Nanobody mutations against a DUF370 protein

The target was a DUF370 domain-containing protein from Bacillota, and the binder was a nanobody (VHH).

Target sequence: MYVHLGETTVVRAENILGIFDLDNTSVSKHTRDFLGRAEKAGQVTNVSYELPRSFIVCVEQGKTRVYISQISTATLKLRAAKALQ

Starting binder sequence: EVQLVESGGGLVQPGGSLRLSCAASRFTVRSFWMYWVRQAPGKGLEWVSEITPYGGETKYPDSVKGRFTISRDNAKNTLYLQMNSLRPEDTAVYYCAAHGDVDSGGEDELDAYRGQGTLVTVSS

Structure prediction before any mutation:
């Protein structure tokens, strides 16, 4: 039911739309623009302040929220795949 | 209101092919990050393809690489998933999803959407 994103942050698996890499060499301009606008709109939750490795796009009660996590997308995708609804 | 409507699911034999469609309204598929996510019975969510805005760079997990192809048709504002060499483990509800920002003068609004899903059953 829940996916742990690191530290004390959990989200409902059903609210996750996608889990994306933030590796420095793969971050596109479009990703940077999206995250910049999300941050300006107050829609970003930084799970930790360690080197970010992933961002997670969720819809919670009809509102979009972006989580920035130090955990790799591979690990988070495995957690999402194992979470039962 | 924004809608993503999936279609093209159904029953297919192992080794068969299906093409899923996702028609979008009220946003331009060209300018959004678009992707397909599936949920098999009794399992969690699994990302199966992604296509970037504009340039259309695609990504796939090893489980579907070489068998699935994501694409979009900007004129029809529609996303596609071509699924070939289907296996019983590909049985799932397939969801179209998108995220991006709407440049409508309100500017600071983040948009993310998921459709209602279309069922694909791969069984002999």
């Amino acid at each position: 039911m829940y996916v742990h994103l690191g530290e004390t942050t959990v989200v409902r698996a059903e609210n996750i739309l996608g889990i994306f890499d933030l590796d420095n060499t793969s971050v596109s301009k479009h990703t940077r623009d999206f995250l910049g606008r999300a941050e300006k709109a107050g829609q970003v939750t930084n799970v930790s302040y360690e080197l970010p490795r992933s961002f997670i796009v969720c819809v919670e009660q009809g509102k979009t929220r972006v989580y920035i996590s130090q955990i790799s997308t591979a690990t988070l995708k495995l957690r999402a795949a194992k979470a039962l609804q | 209101e924004v809608q993503l409507v999936e279609s093209g699911g159904g029953l297919v034999q192992p080794g068969g092919s299906l093409r899923l469609s996702c028609a979008a309204s009220r946003f331009t598929v060209r300018s959004f990050w678009m992707y397909w996510v599936r949920q098999a019975p009794g399992k969690g969510l699994e990302w199966v393809s992604e296509i970037t805005p504009y340039g259309g760079e695609t990504k796939y997990p090893d489980s579907v690489k070489g068998r699935f192809t994501i694409s979009r048709d900007n004129a029809k504002n529609t996303l596609y998933l071509q699924m070939n060499s289907l296996r019983p483990e590909d049985t799932a509800v397939y969801y179209c999803a998108a995220h991006g920002d709407v440049d409508s003068g309100g500017e600071d609004e983040l948009d993310a959407y998921r459709g209602q899903g279309t069922l694909v059953t791969v069984s002999s």

Numbering ran sequentially along each chain, with no antibody scheme. The structures were computed, so every effect on binding should be read as a prediction rather than a measurement.

The site on the target combined a hydrophobic strand surface (Leu17, Gly18, Phe20, Val57) with a helical stretch (His30, Thr31, Phe34, Arg37, Ala38) and the polar Gln43 and Thr64. In the starting binder, CDR1 lay against the strand surface and Thr31, CDR2 met Phe20 and His30, and CDR3 spanned strands and helix. Framework residues also took part.

Mutant 1. G100Y placed a tyrosine in CDR3, where the binder's Gly100 had only grazed target Phe34. The variant was predicted to lose much of its affinity and was dropped. It could not be placed reliably on the target; the loop may have needed glycine's small size or backbone freedom.

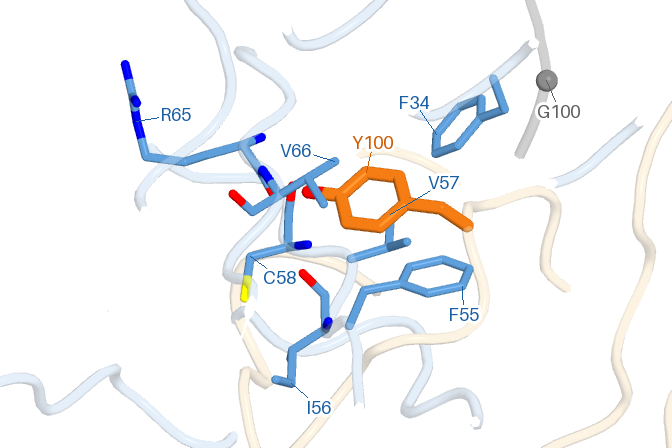
G100Y overlaid on the earlier complex, with the old residue gray, the new one orange and target residues, including Phe34, Phe55 and Val57, blue. These views use one predicted model apiece and draw its polar contacts as dashes; the text goes by what most predictions agree on, which may be fewer bonds.

Mutant 2. Y35V shortened the binder's Tyr35, a CDR1 residue resting on target Leu17, Gly18 and Phe20. Modeling suggested that the binder lost a great deal of affinity, so the tyrosine stayed. No dependable complex emerged. Because glycine has no side chain, the surface over Gly18 probably needed a large residue to cover it.

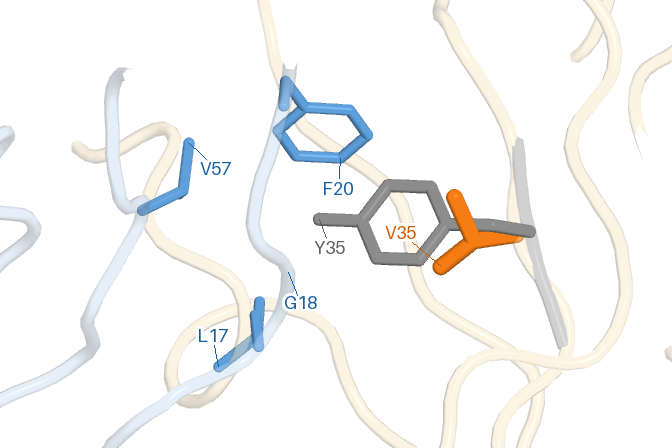
Y35V overlaid on the earlier complex beside target Leu17, Gly18 and Phe20.

Mutant 3. Y35I replaced the same tyrosine, over the same patch, with isoleucine. What it did, basically, was cut predicted binding sharply, and it was discarded. The binding arrangement was again uncertain, and one more carbon than valine apparently could not replace the ring.

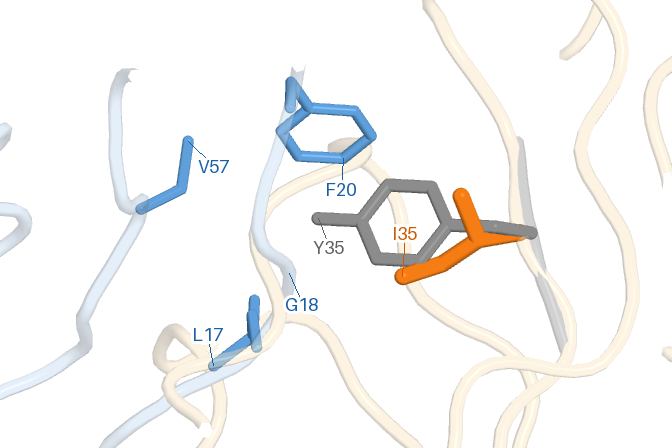
Y35I superimposed near target Leu17, Gly18 and Phe20.

Mutant 4. Y113V altered the binder's Tyr113 in CDR3, which had made marginal contact with target Leu17. Benchmarked against the running best, the variant ranked far lower for predicted binding and was set aside. It gave no trustworthy complex. So faint a contact did not explain the loss, though the tyrosine may have supported the loop's shape.

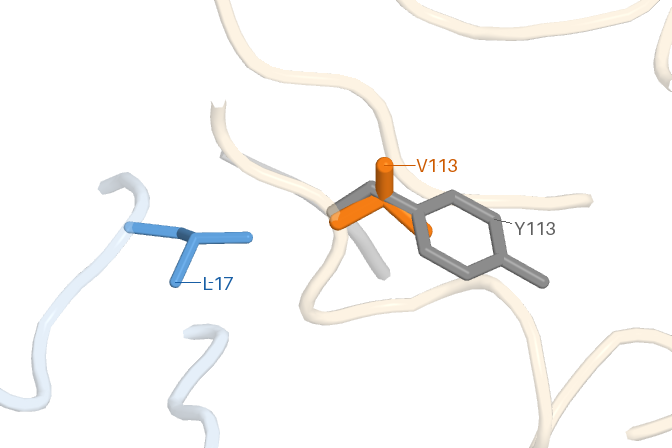
Y113V superimposed near target Leu17.

Mutant 5. H99W enlarged the binder's His99, a CDR3 residue nestled among target Phe20, Phe34 and Val57. The variant lost affinity heavily in the predictions and was not kept. Its placement was doubtful, but tryptophan's double ring was plausibly too bulky for this space.

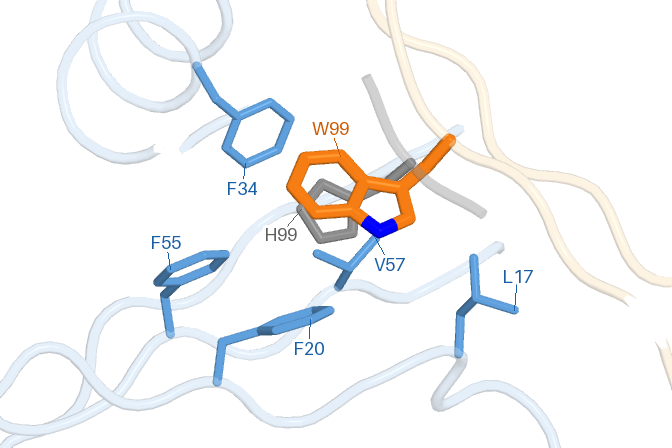
H99W with target Phe20, Phe34, Phe55 and Val57.

Mutant 6. D101F removed the charge of the binder's Asp101 in CDR3, which had lain against target Arg37 and formed a salt bridge with it. Modeling suggested that the binder gained affinity, and this mutant became the running best. Phe101 contacted target Phe34, Arg37 and Ala38, while binder Asp108 took over the salt bridge and binder Leu110 lost contact with Ala38. The gain likely came from covering more of the helix while the arginine still had an acidic partner.

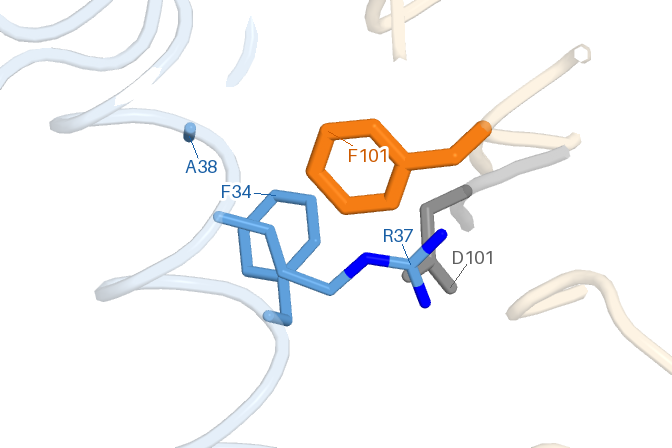
D101F with target Phe34, Arg37 and Ala38.

Mutant 7. Y35L put leucine in place of the binder's tyrosine over target Leu17, Gly18 and Phe20. Its effect was to reduce predicted binding greatly, and it was rejected. As with valine and isoleucine, no reliable complex resulted. Hydrophobicity alone seemed insufficient without tyrosine's reach, flat ring or hydroxyl.

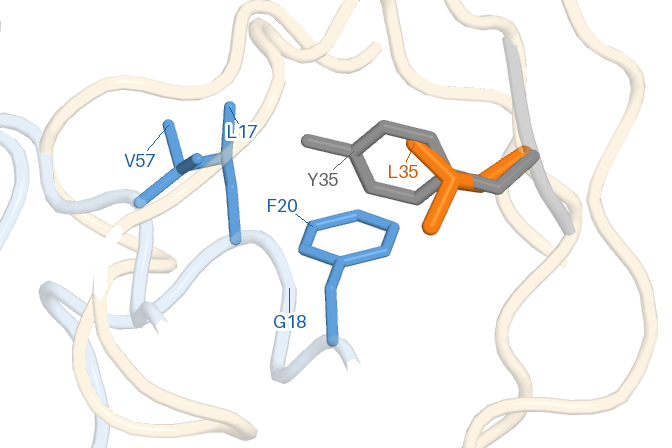
Y35L superimposed near target Leu17, Gly18 and Phe20.

Mutant 8. L110R changed the binder's Leu110 in CDR3, which had leaned on target Phe34 and Thr64 and made a backbone hydrogen bond to Gln43. Against the running best, the variant ranked far lower for computed binding, so leucine remained. Its position on the target was unresolved. A long, charged side chain presumably suited the nonpolar surface of Phe34 poorly.

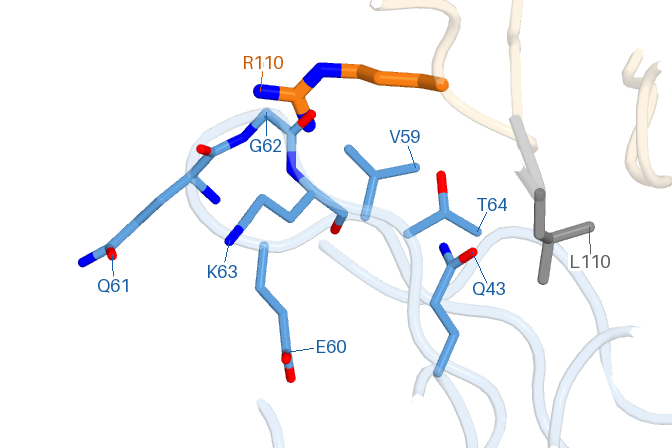
L110R superimposed near target Gln43, Val59 and Thr64.

Mutant 9. D108W replaced the binder's Asp108, the CDR3 residue now paired with target Arg37. The variant was predicted to lose substantial affinity and went no further. No convincing complex was obtained; the lost charge, the added bulk or both could have been responsible.

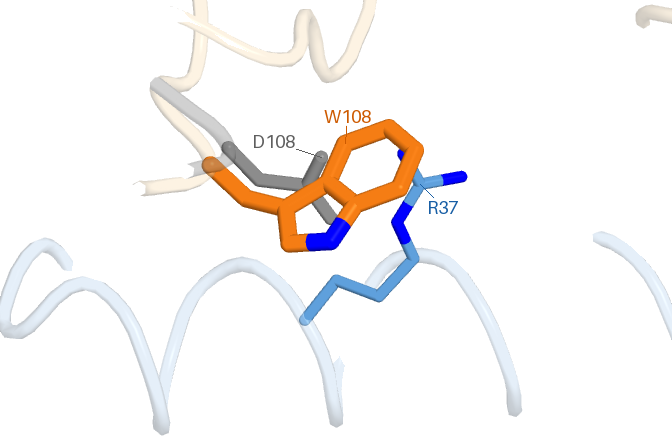
D108W superimposed near target Arg37.

Mutant 10. H99F exchanged the binder's histidine among target Phe20, Phe34 and Val57 for phenylalanine. Modeling suggested that the binder lost affinity, less severely than with tryptophan, and His99 was retained. Phe99 kept those contacts and added target Phe55, which binder Trp33 also reached, but binder Ala112 no longer rested on target Thor64. Histidine's smaller size or polarity apparently mattered more than the extra contacts.

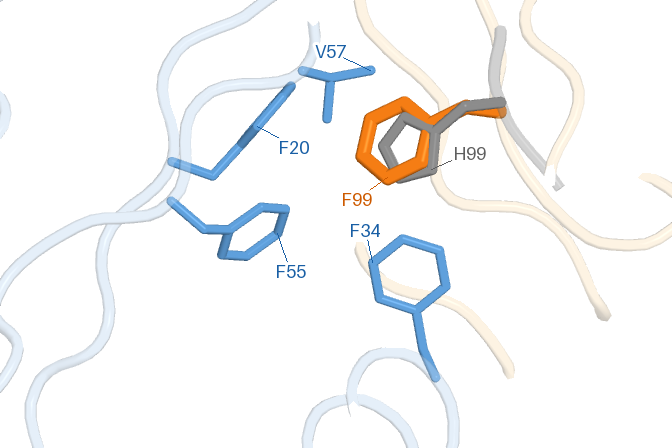
H99F with target Phe20, Phe34, Phe55 and Val57.

Mutant 11. D111V neutralized the binder's Asp111 in CDR3, which had only brushed target Thor64. What it did was boost predicted binding, and it joined D101F in the running best. Val111 was just as peripheral, although binder Trp33 gained contact with target Phe34. Local contacts did not explain the gain, which may have reflected a change in loop shape or the removal of an unpaired charge.

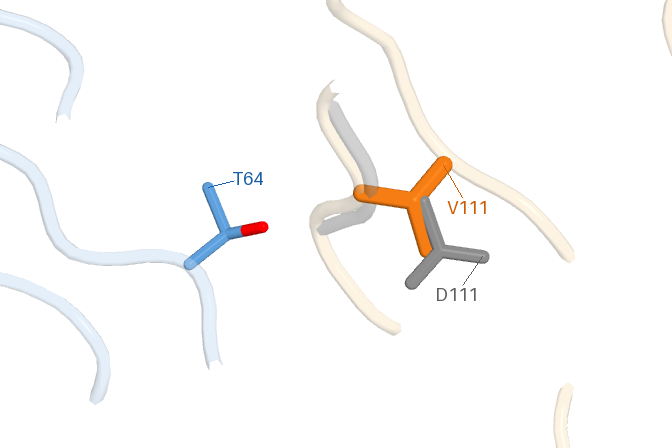
D111V with target Thr64.

Mutant 12. D108F substituted phenylalanine for the binder's aspartate that bridged to target Arg37. The variant ranked far below the running best for predicted binding and was dropped. Phe108 merely skimmed target Arg37 and Ala41, and binder Trp33 lost its contact with target Phe34. Together with D108W, this suggested that an aromatic ring could not stand in for the salt bridge.

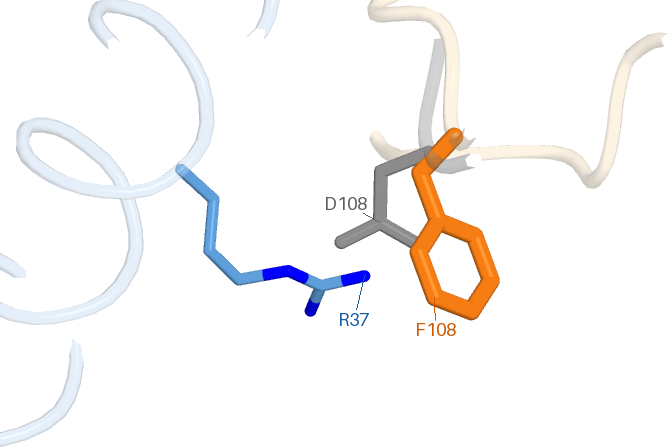
D108F with target Arg37.

Mutant 13. E109M changed the binder's Glu109, a CDR3 residue that had scarcely reached target Gln43. The variant suffered a large predicted loss of affinity and was discarded. Met109 had equally little contact; elsewhere, binder Pro53 settled against target His30 and binder Trp33 left target Phe34. These shifts did not readily explain so large a loss. Evidently, removing a peripheral acid was no general recipe.

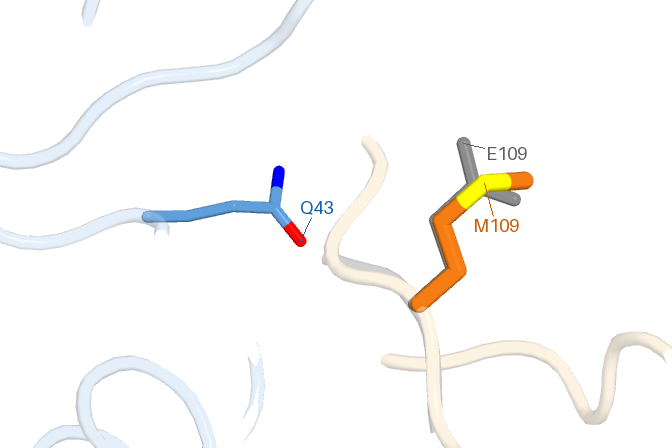
E109M with target Gln43.

Mutant 14. F101E returned an acid to binder position 101, where phenylalanine had covered target Phe34, Arg37 and Ala38. Modeling indicated a steep fall in affinity, so Phe101 stayed. Glu101 touched Phe34 and formed a salt bridge with Arg37 but missed Ala38, while binder Leu110 added contact with target Gln43. With both acids ranking below phenylalanine, nonpolar coverage seemed more valuable here than charge pairing.

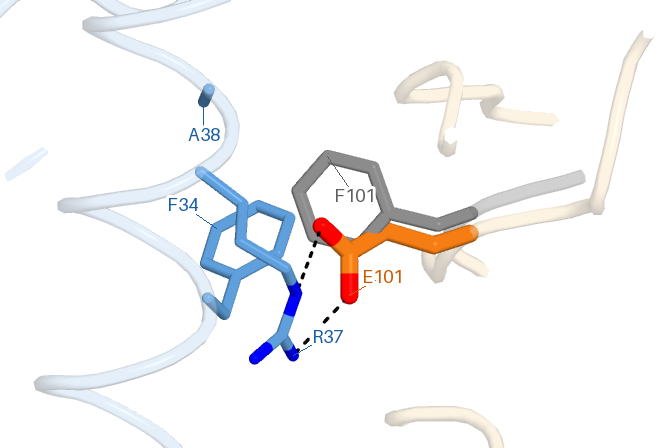
F101E with target Phe34, Arg37 and Ala38.

Mutant 15. A112G removed the methyl group of the binder's Ala112 in CDR3, a residue that had sat against target Thor64 and hydrogen-bonded to it through the backbone. In essence, it strengthened predicted binding, and it was added to the running best. Gly112 kept only the hydrogen bond, while binder Trp33 reached target Phe20 and binder Ala97 reached target Leu17. The smaller, more flexible residue may have let the binder seat more closely on the strands.

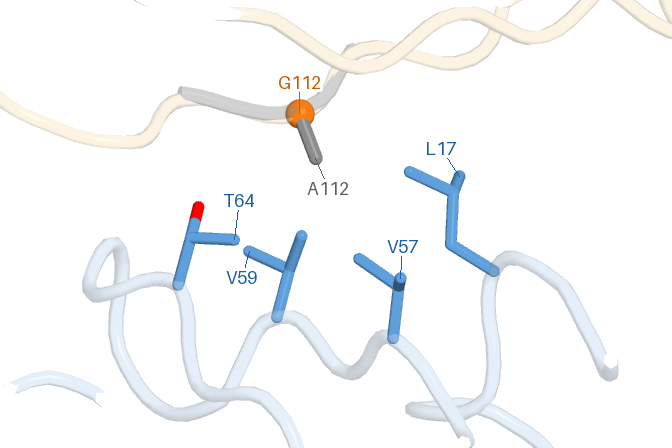
A112G with target Leu17, Val57, Val59 and Thr64.

Mutant 16. P53T replaced the binder's Pro53 in CDR2, by then only lightly touching target His30. Compared with the running best, the variant ranked far lower for predicted binding and was not adopted. Thr53 made no persistent contact with the target. The lost contact seemed too minor to account for this, and proline's rigidity may instead have held CDR2 in shape.

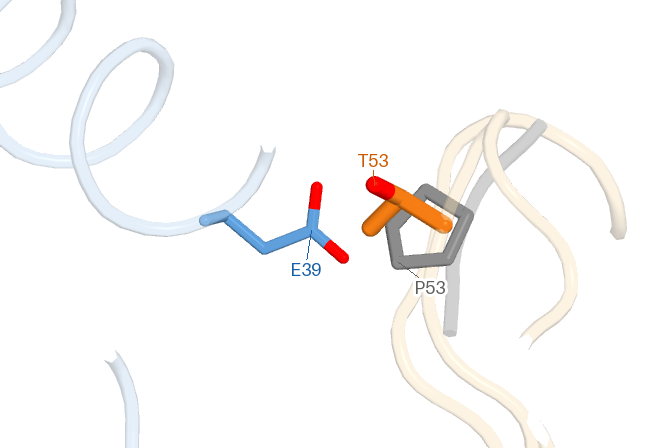
P53T, with the earlier binder overlaid on the mutant complex and target Glu39 drawn.

The best design overall carried D101F, D111V and A112G. It ranked far above the start for predicted binding, and its interface was modeled with confidence.

Final binder sequence: EVQLVESGGGLVQPGGSLRLSCAASRFTVRSFWMYWVRQAPGKGLEWVSEITPYGGETKYPDSVKGRFTISRDNAKNTLYLQMNSLRPEDTAVYYCAAHGFVDSGGEDELVGYRGQGTLVTVSS

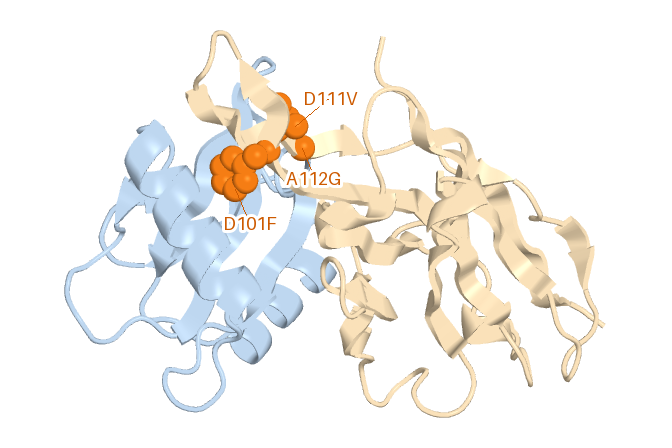
The whole final complex, with the target pale blue, the binder pale orange and the changes D101F, D111V and A112G as orange spheres.

In sum, the predictions favored a binder that covered the target's hydrophobic surface with rings of suitable size: Tyr35 over target Leu17, Gly18 and Phe20, the compact His99 among Phe20, Phe34 and Val57, and Phe101 along Phe34, Arg37 and Ala38. They also favored a nonpolar Leu110 against target Phe34, an acidic Asp108 opposite target Arg37, valine over aspartate at 111, and a minimal Gly112 with its backbone bonded to target Thor64.

Several binder residues that were never mutated completed the modeled interface. Trp47 spread across target Ile16 to Ile19, Lys77 and Ala80, Trp33 met target Phe20 and Thr31, Lys59 paired with target Asp21, and Gly44 and Arg114 hydrogen-bonded to the target's backbone.

The predictions disfavored branched aliphatic residues at binder position 35, larger rings at 99, acids at 101, aromatics at 108 and arginine at 110. They also favored keeping the binder's Pro53, Gly100, Glu109 and Tyr113, where little contact with the target did not mean that a residue was free to change.